Engineer: The target is an FG-GAP repeat domain-containing protein from Streptomyces, possibly just one domain of it: NAMNALAGVGDANGDGRPDLYAREASTGKLWLYPGRTGALGARVLVGTGGWNVMDTLLGLGDVNGDDRADLVTTTTSRYVGEECRGAGCLLVYAGRGTGALERGVVTGTDWWNLNGAF

The starting design is a 92-residue minibinder: QKLIFKNDNWTVIIEAESPEMDRAAFALFVKAFVKGREELKEALKNNDDDEAFRILKKEFSKFDGVEDISAIGNELTVKARGYKIIIKRKKQ

Computed backbone of the complex, before any changes:
């Protein structure tokens, strides 16, 4: 299955090389592709599904100050969460330094036009 | 190049020299909102745009690479090498 969103986030797994998160279109799975010299390493499953409710995946480096690369997302109209629902949510998934991600934290609500900006 | 996005209270404009700088500007914006999240939620809940701008100015001022921050009228402007972020509040 094809990947329909890619986010280069920097070093997500502590190996000193920039890494890539990718969303699988048909399943909504989120994969980590570790970086290697001239290639990507074997992928690692990070999220088992549900990532298709996100619109844009963004690698912005460390955004919460913990020196670990994070994943930032915007949402589609199908997103439903406790603090935010619909297409205007901005979430930060803090990196654990292993490739795994913490639970998403709503950082912005009702932000229109984000999905067309990137 | 301009990125423009809004919430109920504000319009945010990013003017950047390149797509890479668009991302750098957006990263700075996200960092400020992450760091100020709890205070900003309270200020926005209370419709206290003056307090929200004070919080954002404080958080933006902490980042290396910010060259200037000004608050004039309904606009908070953050300038850095290669981009600026303009936050416009709605007039009330």
């Amino acid at each position: 299955n094809a990947m329909n969103a890619l986010a280069g986030v920097g070093d997500a797994n502590g190996d000193g090389r920039p890494d890539l998160y990718a969303r699988e279109a048909s399943t909504g799975k989120l994969w980590l592709y570790p970086g290697r010299t001239g290639a990507l390493g074997a992928r690692v499953l990070v999220g088992t599904g549900g990532w298709n409710v996100m619109d844009t995946l963004l690698g912005l480096g460390d955004v919460n100050g913990d020196d670990r690369a994070d994943l930032v997302t915007t949402t589609t109209s199908r997103y439903v969460g406790e603090e935010c629902r619909g297409a205007g949510c901005l979430l930060v998934y803090a990196g654990r330094g292993t490739g795994a991600l913490e639970r998403g934290v709503v950082t912005g609500t009702d932000w229109w036009n984000l999905n067309g900006a990137f | 190049q301009k990125l423009i996005f809004k919430n109920d209270n504000w319009t945010v404009i990013i003017e950047a020299e390149s797509p890479e700088m668009d991302r750098a500007a957006f990263a700075l914006f996200v960092k400020a909102f992450v760091k100020g999240r709890e205070e900003l939620k309270e200020a926005l809940k209370n419709n206290d745009d003056d307090e929200a701008f004070r919080i954002l100015k404080k958080e933006f001022s902490k980042f290396d690479g910010v060259e200037d921050i000004s608050a004039i009228g309904n606009e908070l402007t953050v300038k850095a090498r290669g981009y600026k972020i303009i936050i416009k509040r709605k007039k009330q």

How does it sit?

Analyst: Every structure and binding outcome here comes from computation, not measurement. The binder's first strand runs beside target W111 to F118, pairing backbones at W112. Its first helix covers a hydrophobic patch including target L58, L60, V63 and L90, and reaches E83. Binder F5, F29 and F33 gather around target W111.

Engineer: The first mutant is D8G+V34Y. Loop residue D8 grazes target D110, and helix residue V34 meets target N64.

Analyst: The pair is predicted to be advantageous and becomes the parent. Y34 extends to target V92 and V105, while G8 still only grazes D110. Binder R37 loses its salt bridge to target E83, but the ring's added hydrophobic coverage may outweigh that.

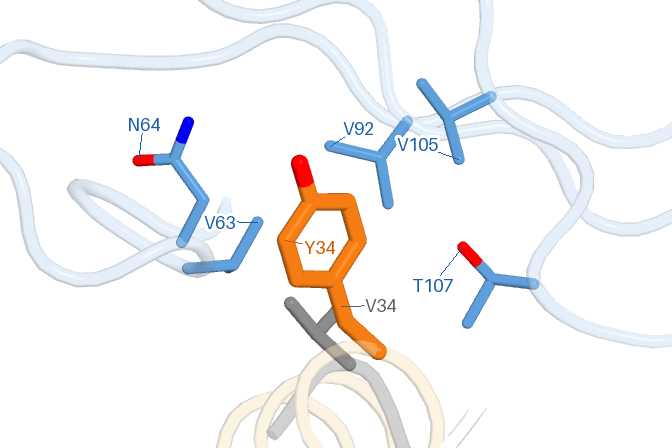
V34Y near target N64, V92 and V105, with the old side chain gray, the new one orange and target residues blue. Only one of the repeated predictions is pictured each time, with dashes for its possible hydrogen bonds; the text follows the consensus of the predictions, so the two can differ.

Engineer: What about Y34A+G36V+L44D? Y34 lies against target N64, V92 and V105, while G36 and L44 have no lasting contact.

Analyst: It is predicted to be severely damaging. A34 merely brushes target T107, and positions 36 and 44 stay out of contact. Losing the ring probably matters, though the other substitutions could disturb the helix.

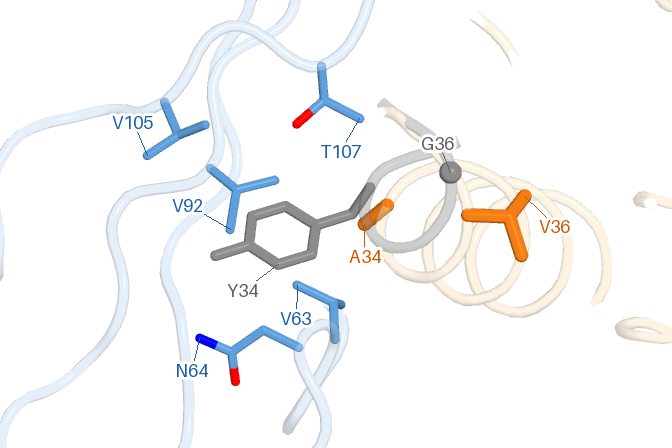
Y34A and G36V with target N64, V92, V105 and T107.

Engineer: Next is F5W+K31W. F5 touches target W111, N113 and L114 from the strand, and K31 touches target V63 from the helix.

Analyst: The prediction is heavy damage. No reliable binding arrangement emerges, so there are no contacts to interpret. Either tryptophan may be too bulky.

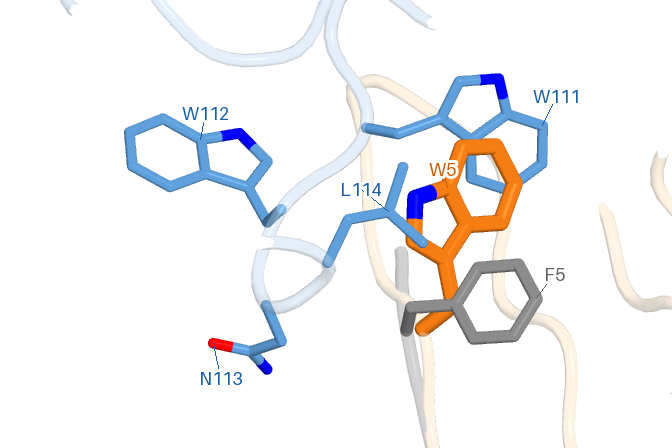
F5W overlaid on the parent's pose, beside target W111, N113 and L114.

Engineer: And F29I+Y34D? F29 rests against target W111, and Y34 covers target N64, V92 and V105.

Analyst: This is also predicted to be very damaging. I29 keeps W111, and D34 hydrogen-bonds to target T107 but abandons the valines. A short, charged side chain seems a poor cover for them, although I29 may share the blame.

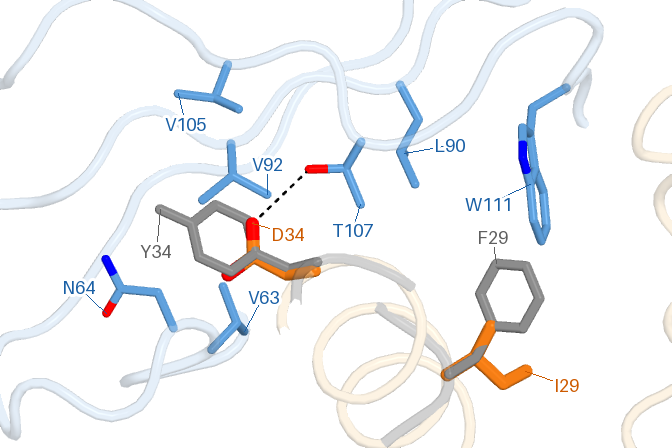
Y34D and F29I with target V92, V105, T107 and W111.

Engineer: Consider N7F+F26Y+V30Y. N7 bonds to the target's T109 backbone and touches W111. F26 sits among target L58, L60, L90, L114 and F118, and V30 meets L60 and V63.

Analyst: Together they are predicted to be deeply damaging, and the binder's placement becomes uncertain. Phenylalanine lacks asparagine's polar group, and the tyrosines bring bulk and hydroxyls into an oily patch. Any of these could be responsible.

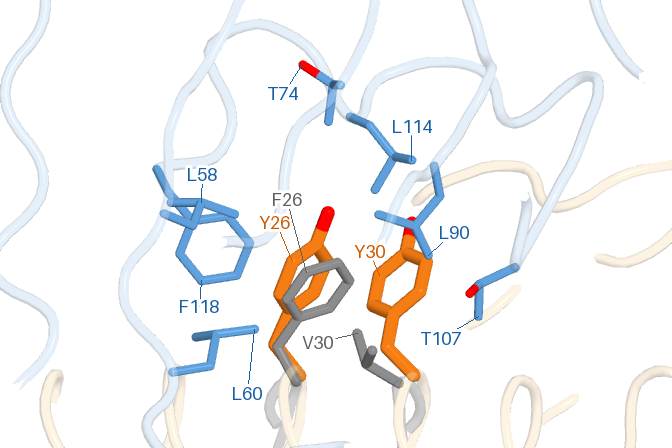
V30Y and F26Y overlaid on the parent's pose, near target L58, L60, L90 and F118.

Engineer: How does K6D+A27I+K35R fare? K6 pairs backbones with target W112, A27 touches target L60, and K35 bonds to the target's N64 backbone.

Analyst: It is predicted to be damaging. I27 keeps L60, but D6 and R35 both lose their hydrogen bonds. Aspartate is a poor strand former, which might loosen the pairing.

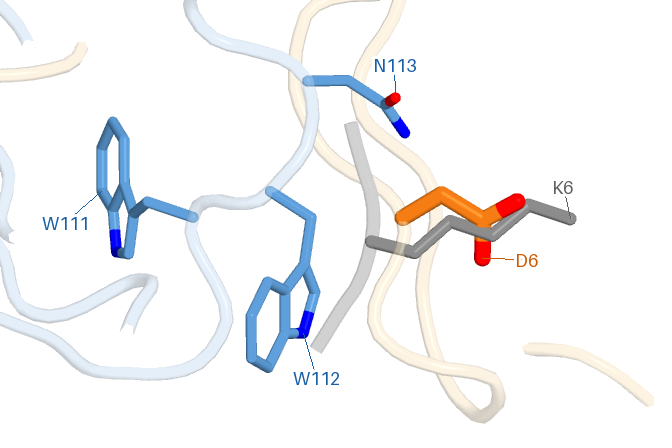
K6D beside target W111, W112 and N113.

Engineer: Now L3P+R23Q. Strand residue L3 contacts target A117 and F118. Helix residue R23 touches F118 and bonds to the target's G59 backbone.

Analyst: Predicted binding is damaged here too. P3 just skims target N115, and Q23 skims G59 and L60. Both give up F118, and proline may also distort the strand.

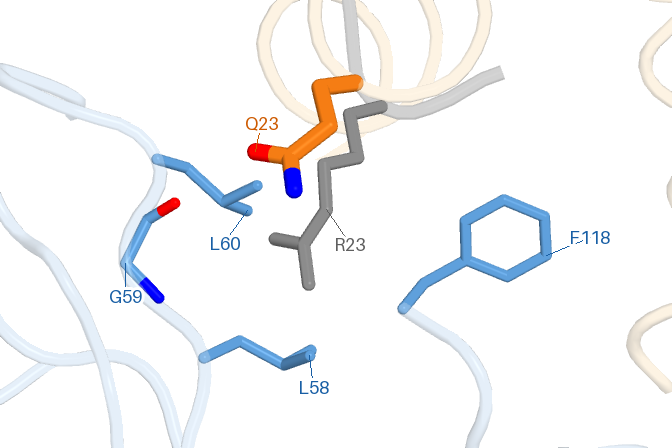
R23Q with target G59, L60 and F118.

Engineer: What of K6H+N7Q+R23L? In the parent, these positions bond to the backbones of target W112, T109 and G59, respectively.

Analyst: The combination is predicted to be advantageous and takes over as parent. H6 keeps the pairing and also leans on W112, while Q7 preserves the T109 bond. L23 gives up G59 but contacts target L60 and F118. Added nonpolar contact is a plausible cause, though no substitution can be credited alone.

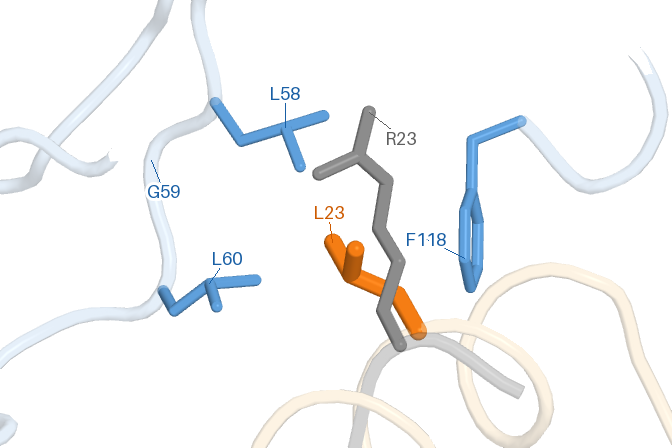
R23L with target G59, L60 and F118.

Engineer: Then L23F+F26W. Both parent residues touch target L60 and F118, and F26 also meets L58 and L114.

Analyst: A strongly damaging effect is predicted. The larger rings keep those partners, F23 adds target G59, and binder V30 loses target L90. The contacts hardly explain so large a drop, though crowding is possible.

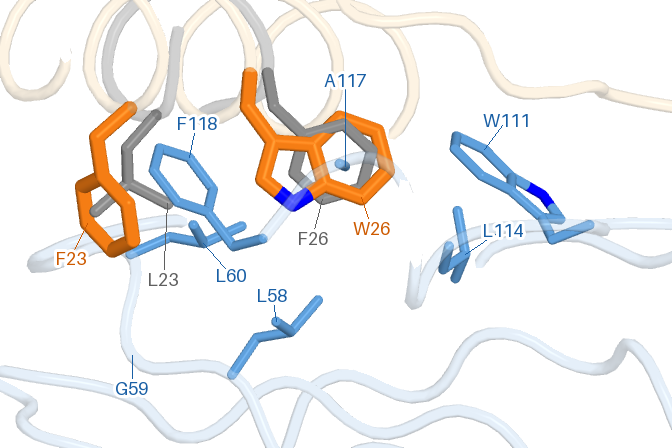
F26W and L23F near target L58, L60, L114 and F118.

Engineer: Take Q7K+K31L+K35R. Q7 bonds to target T109 and touches W111, K31 meets target V63, and K35 bonds to target N64.

Analyst: That set is predicted to be highly damaging, leaving no trustworthy model of the complex. Lysine may substitute poorly for the neutral amide at 7, but the cause is unresolved.

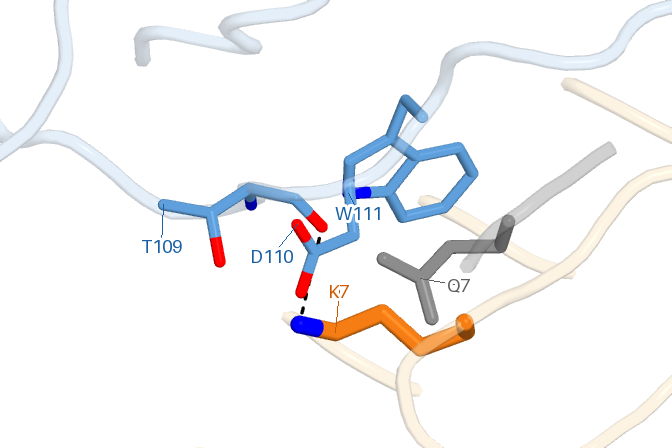
Q7K beside target T109, D110 and W111.

Engineer: And L23W+K35T? L23 lies against target L60 and F118, and K35 has its bond to target N64.

Analyst: It is predicted to be damaging. W23 gains no new partner, and T35 falls out of contact. Threonine is probably too short to reach that loop, and a large ring at 23 again shows no benefit.

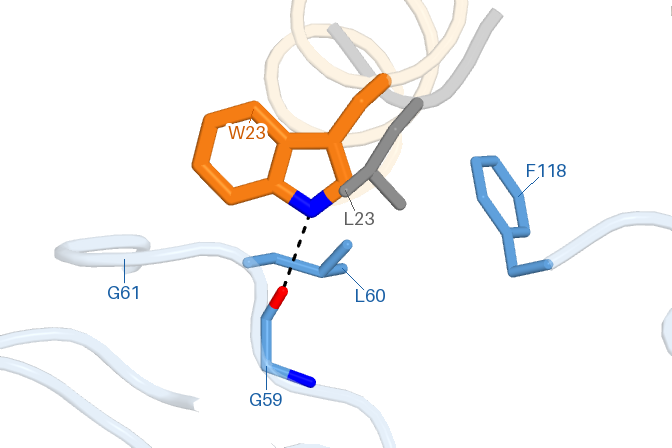
L23W with target G59, L60 and F118.

Engineer: Next, H6R+L44R. H6 pairs with and leans on target W112, while L44 has no stable target contact.

Analyst: This mutant is predicted to be advantageous, so it is the new parent. R6 retains W112 and adds target L114. Binder I4 now pairs backbones with L114, and binder K2 bonds to target N115, suggesting a longer strand pairing. R44 remains out of contact, but an indirect contribution is possible.

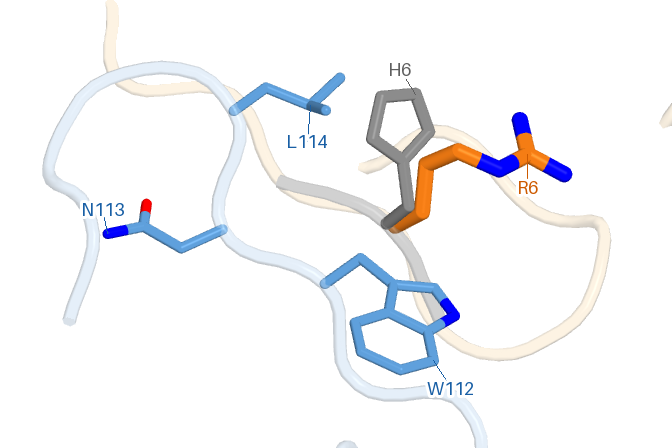
H6R with target W112, N113 and L114.

Engineer: What happens with F5E+F26L+V30Q? All three parent residues touch target W111. F5 also meets target A117 and F118, F26 meets L58, L60 and F118, and V30 meets L60 and L90.

Analyst: The change is predicted to be severely damaging, and the binder shifts. E5 makes only glancing contacts, L26 loses L58 and W111, and Q30 bonds to target T107. Smaller or polar side chains probably leave this hydrophobic center poorly covered.

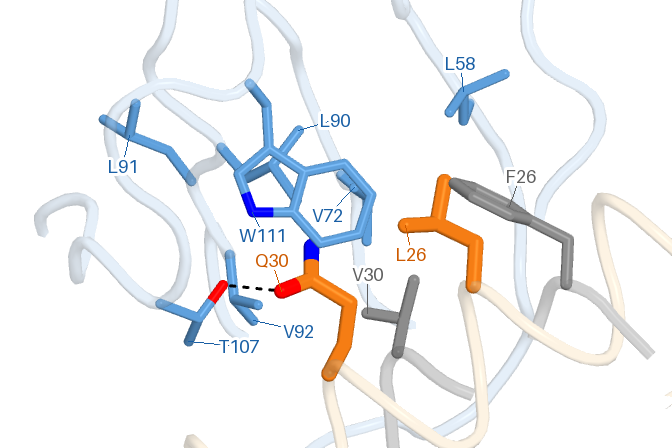
V30Q and F26L near target L58, L90, T107 and W111.

Engineer: How about K2R+K35R? K2, just before the strand, makes a backbone hydrogen bond with target N115. K35 now only brushes target N64.

Analyst: They are predicted to be tolerated, with no real change, and the parent stays. R2 keeps its bond, and R35 bonds to the backbones of target D62 and V63. This suggests K35R alone does not explain the earlier losses.

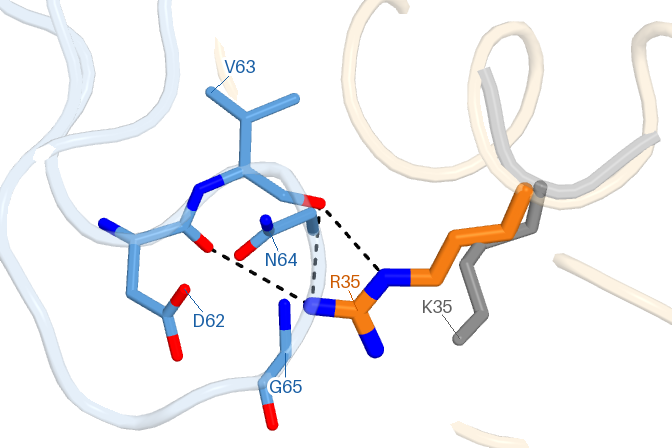
K35R with target D62, V63 and N64.

Engineer: Consider L3M+I4L+Q7E. L3 touches target A117, I4 pairs with target L114 and N115, and Q7 contacts target T109 and W111.

Analyst: The prediction calls this damaging. M3 adds target F118, L4 keeps the pairing, and E7 bonds to the T109 and W111 backbones. However, binder F5 loses A117 and F118, which may offset the gains. The contacts give no clear explanation.

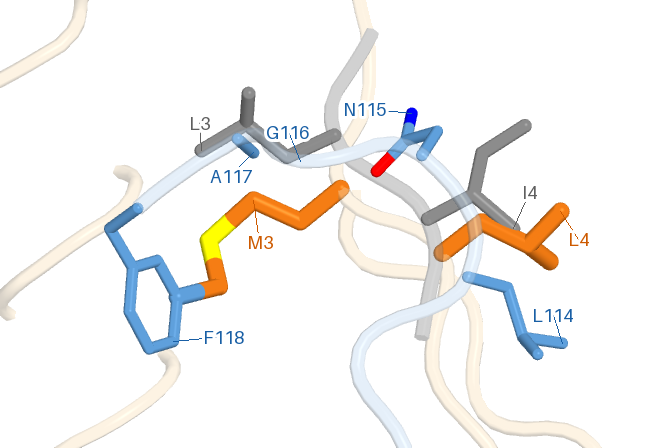
I4L and L3M with target L114, N115, A117 and F118.

Engineer: And K31R+Y34F? K31 touches target V63, and Y34 now spans target V63, N64, V92, V105 and T107.

Analyst: This is predicted to be neutral, so it is not carried forward. R31 adds a bond to the target's D62 backbone, and F34 keeps all of tyrosine's partners. The ring appears to matter more than the hydroxyl.

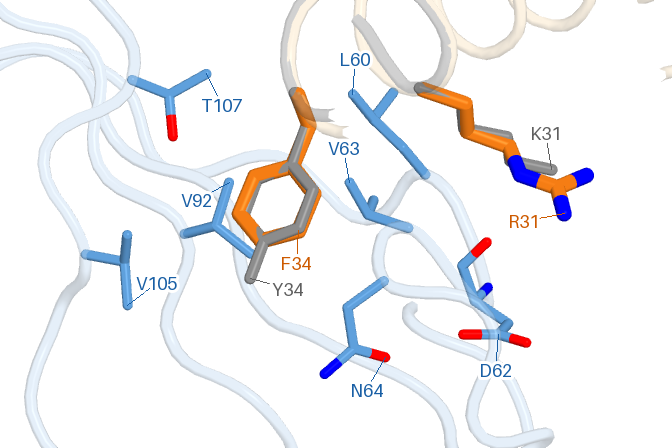
Y34F and K31R with target D62, V63, V92 and V105.

Engineer: What about W10F+K41R? W10, on the second strand, makes no persistent target contact, and K41 grazes target E83.

Analyst: The pair is predicted to be tolerated without benefit, leaving the parent in place. F10 stays out of contact and R41 still only grazes E83, as might be expected of conservative substitutions outside the main interface.

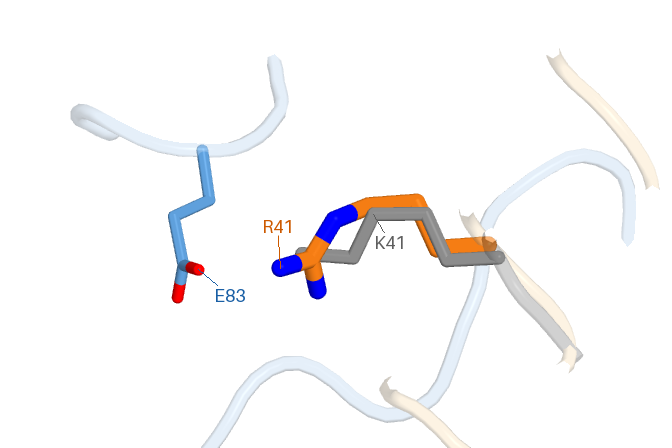
K41R beside target E83.

Engineer: Which design comes out best?

Analyst: The one carrying K6R+N7Q+D8G+R23L+V34Y+L44R. It is predicted to bind far better than the start, with a confidently modelled interface.

Its sequence is: QKLIFRQGNWTVIIEAESPEMDLAAFALFVKAFYKGREELKEARKNNDDDEAFRILKKEFSKFDGVEDISAIGNELTVKARGYKIIIKRKKQ

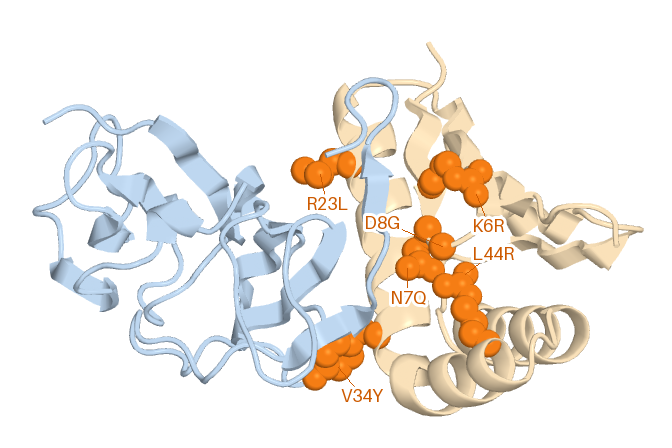
The whole final complex, with the target pale blue, the binder pale orange and side chains that differ from the start as orange spheres.

Engineer: So what does this target want from a binder?

Analyst: The predictions favor a strand paired along target T109 to N115, with isoleucine at binder position 4, arginine at 6 and a neutral amide at 7. They favor hydrophobic cover for target W111 and the patch around L58, L60, L90 and F118: phenylalanines at binder 5, 26, 29 and 33, valine at 30 and leucine at 23. Binder 34 does best as tyrosine or phenylalanine over target V92 and V105. Lysine or arginine suits binder 2, 31, 35 and 41.

They disfavor larger rings at binder 5, 23, 26 and 30, polar groups in that hydrophobic center, small or acidic residues at 34, and proline or aspartate in the pairing strand. Because substitutions come in groups, these preferences remain inferences.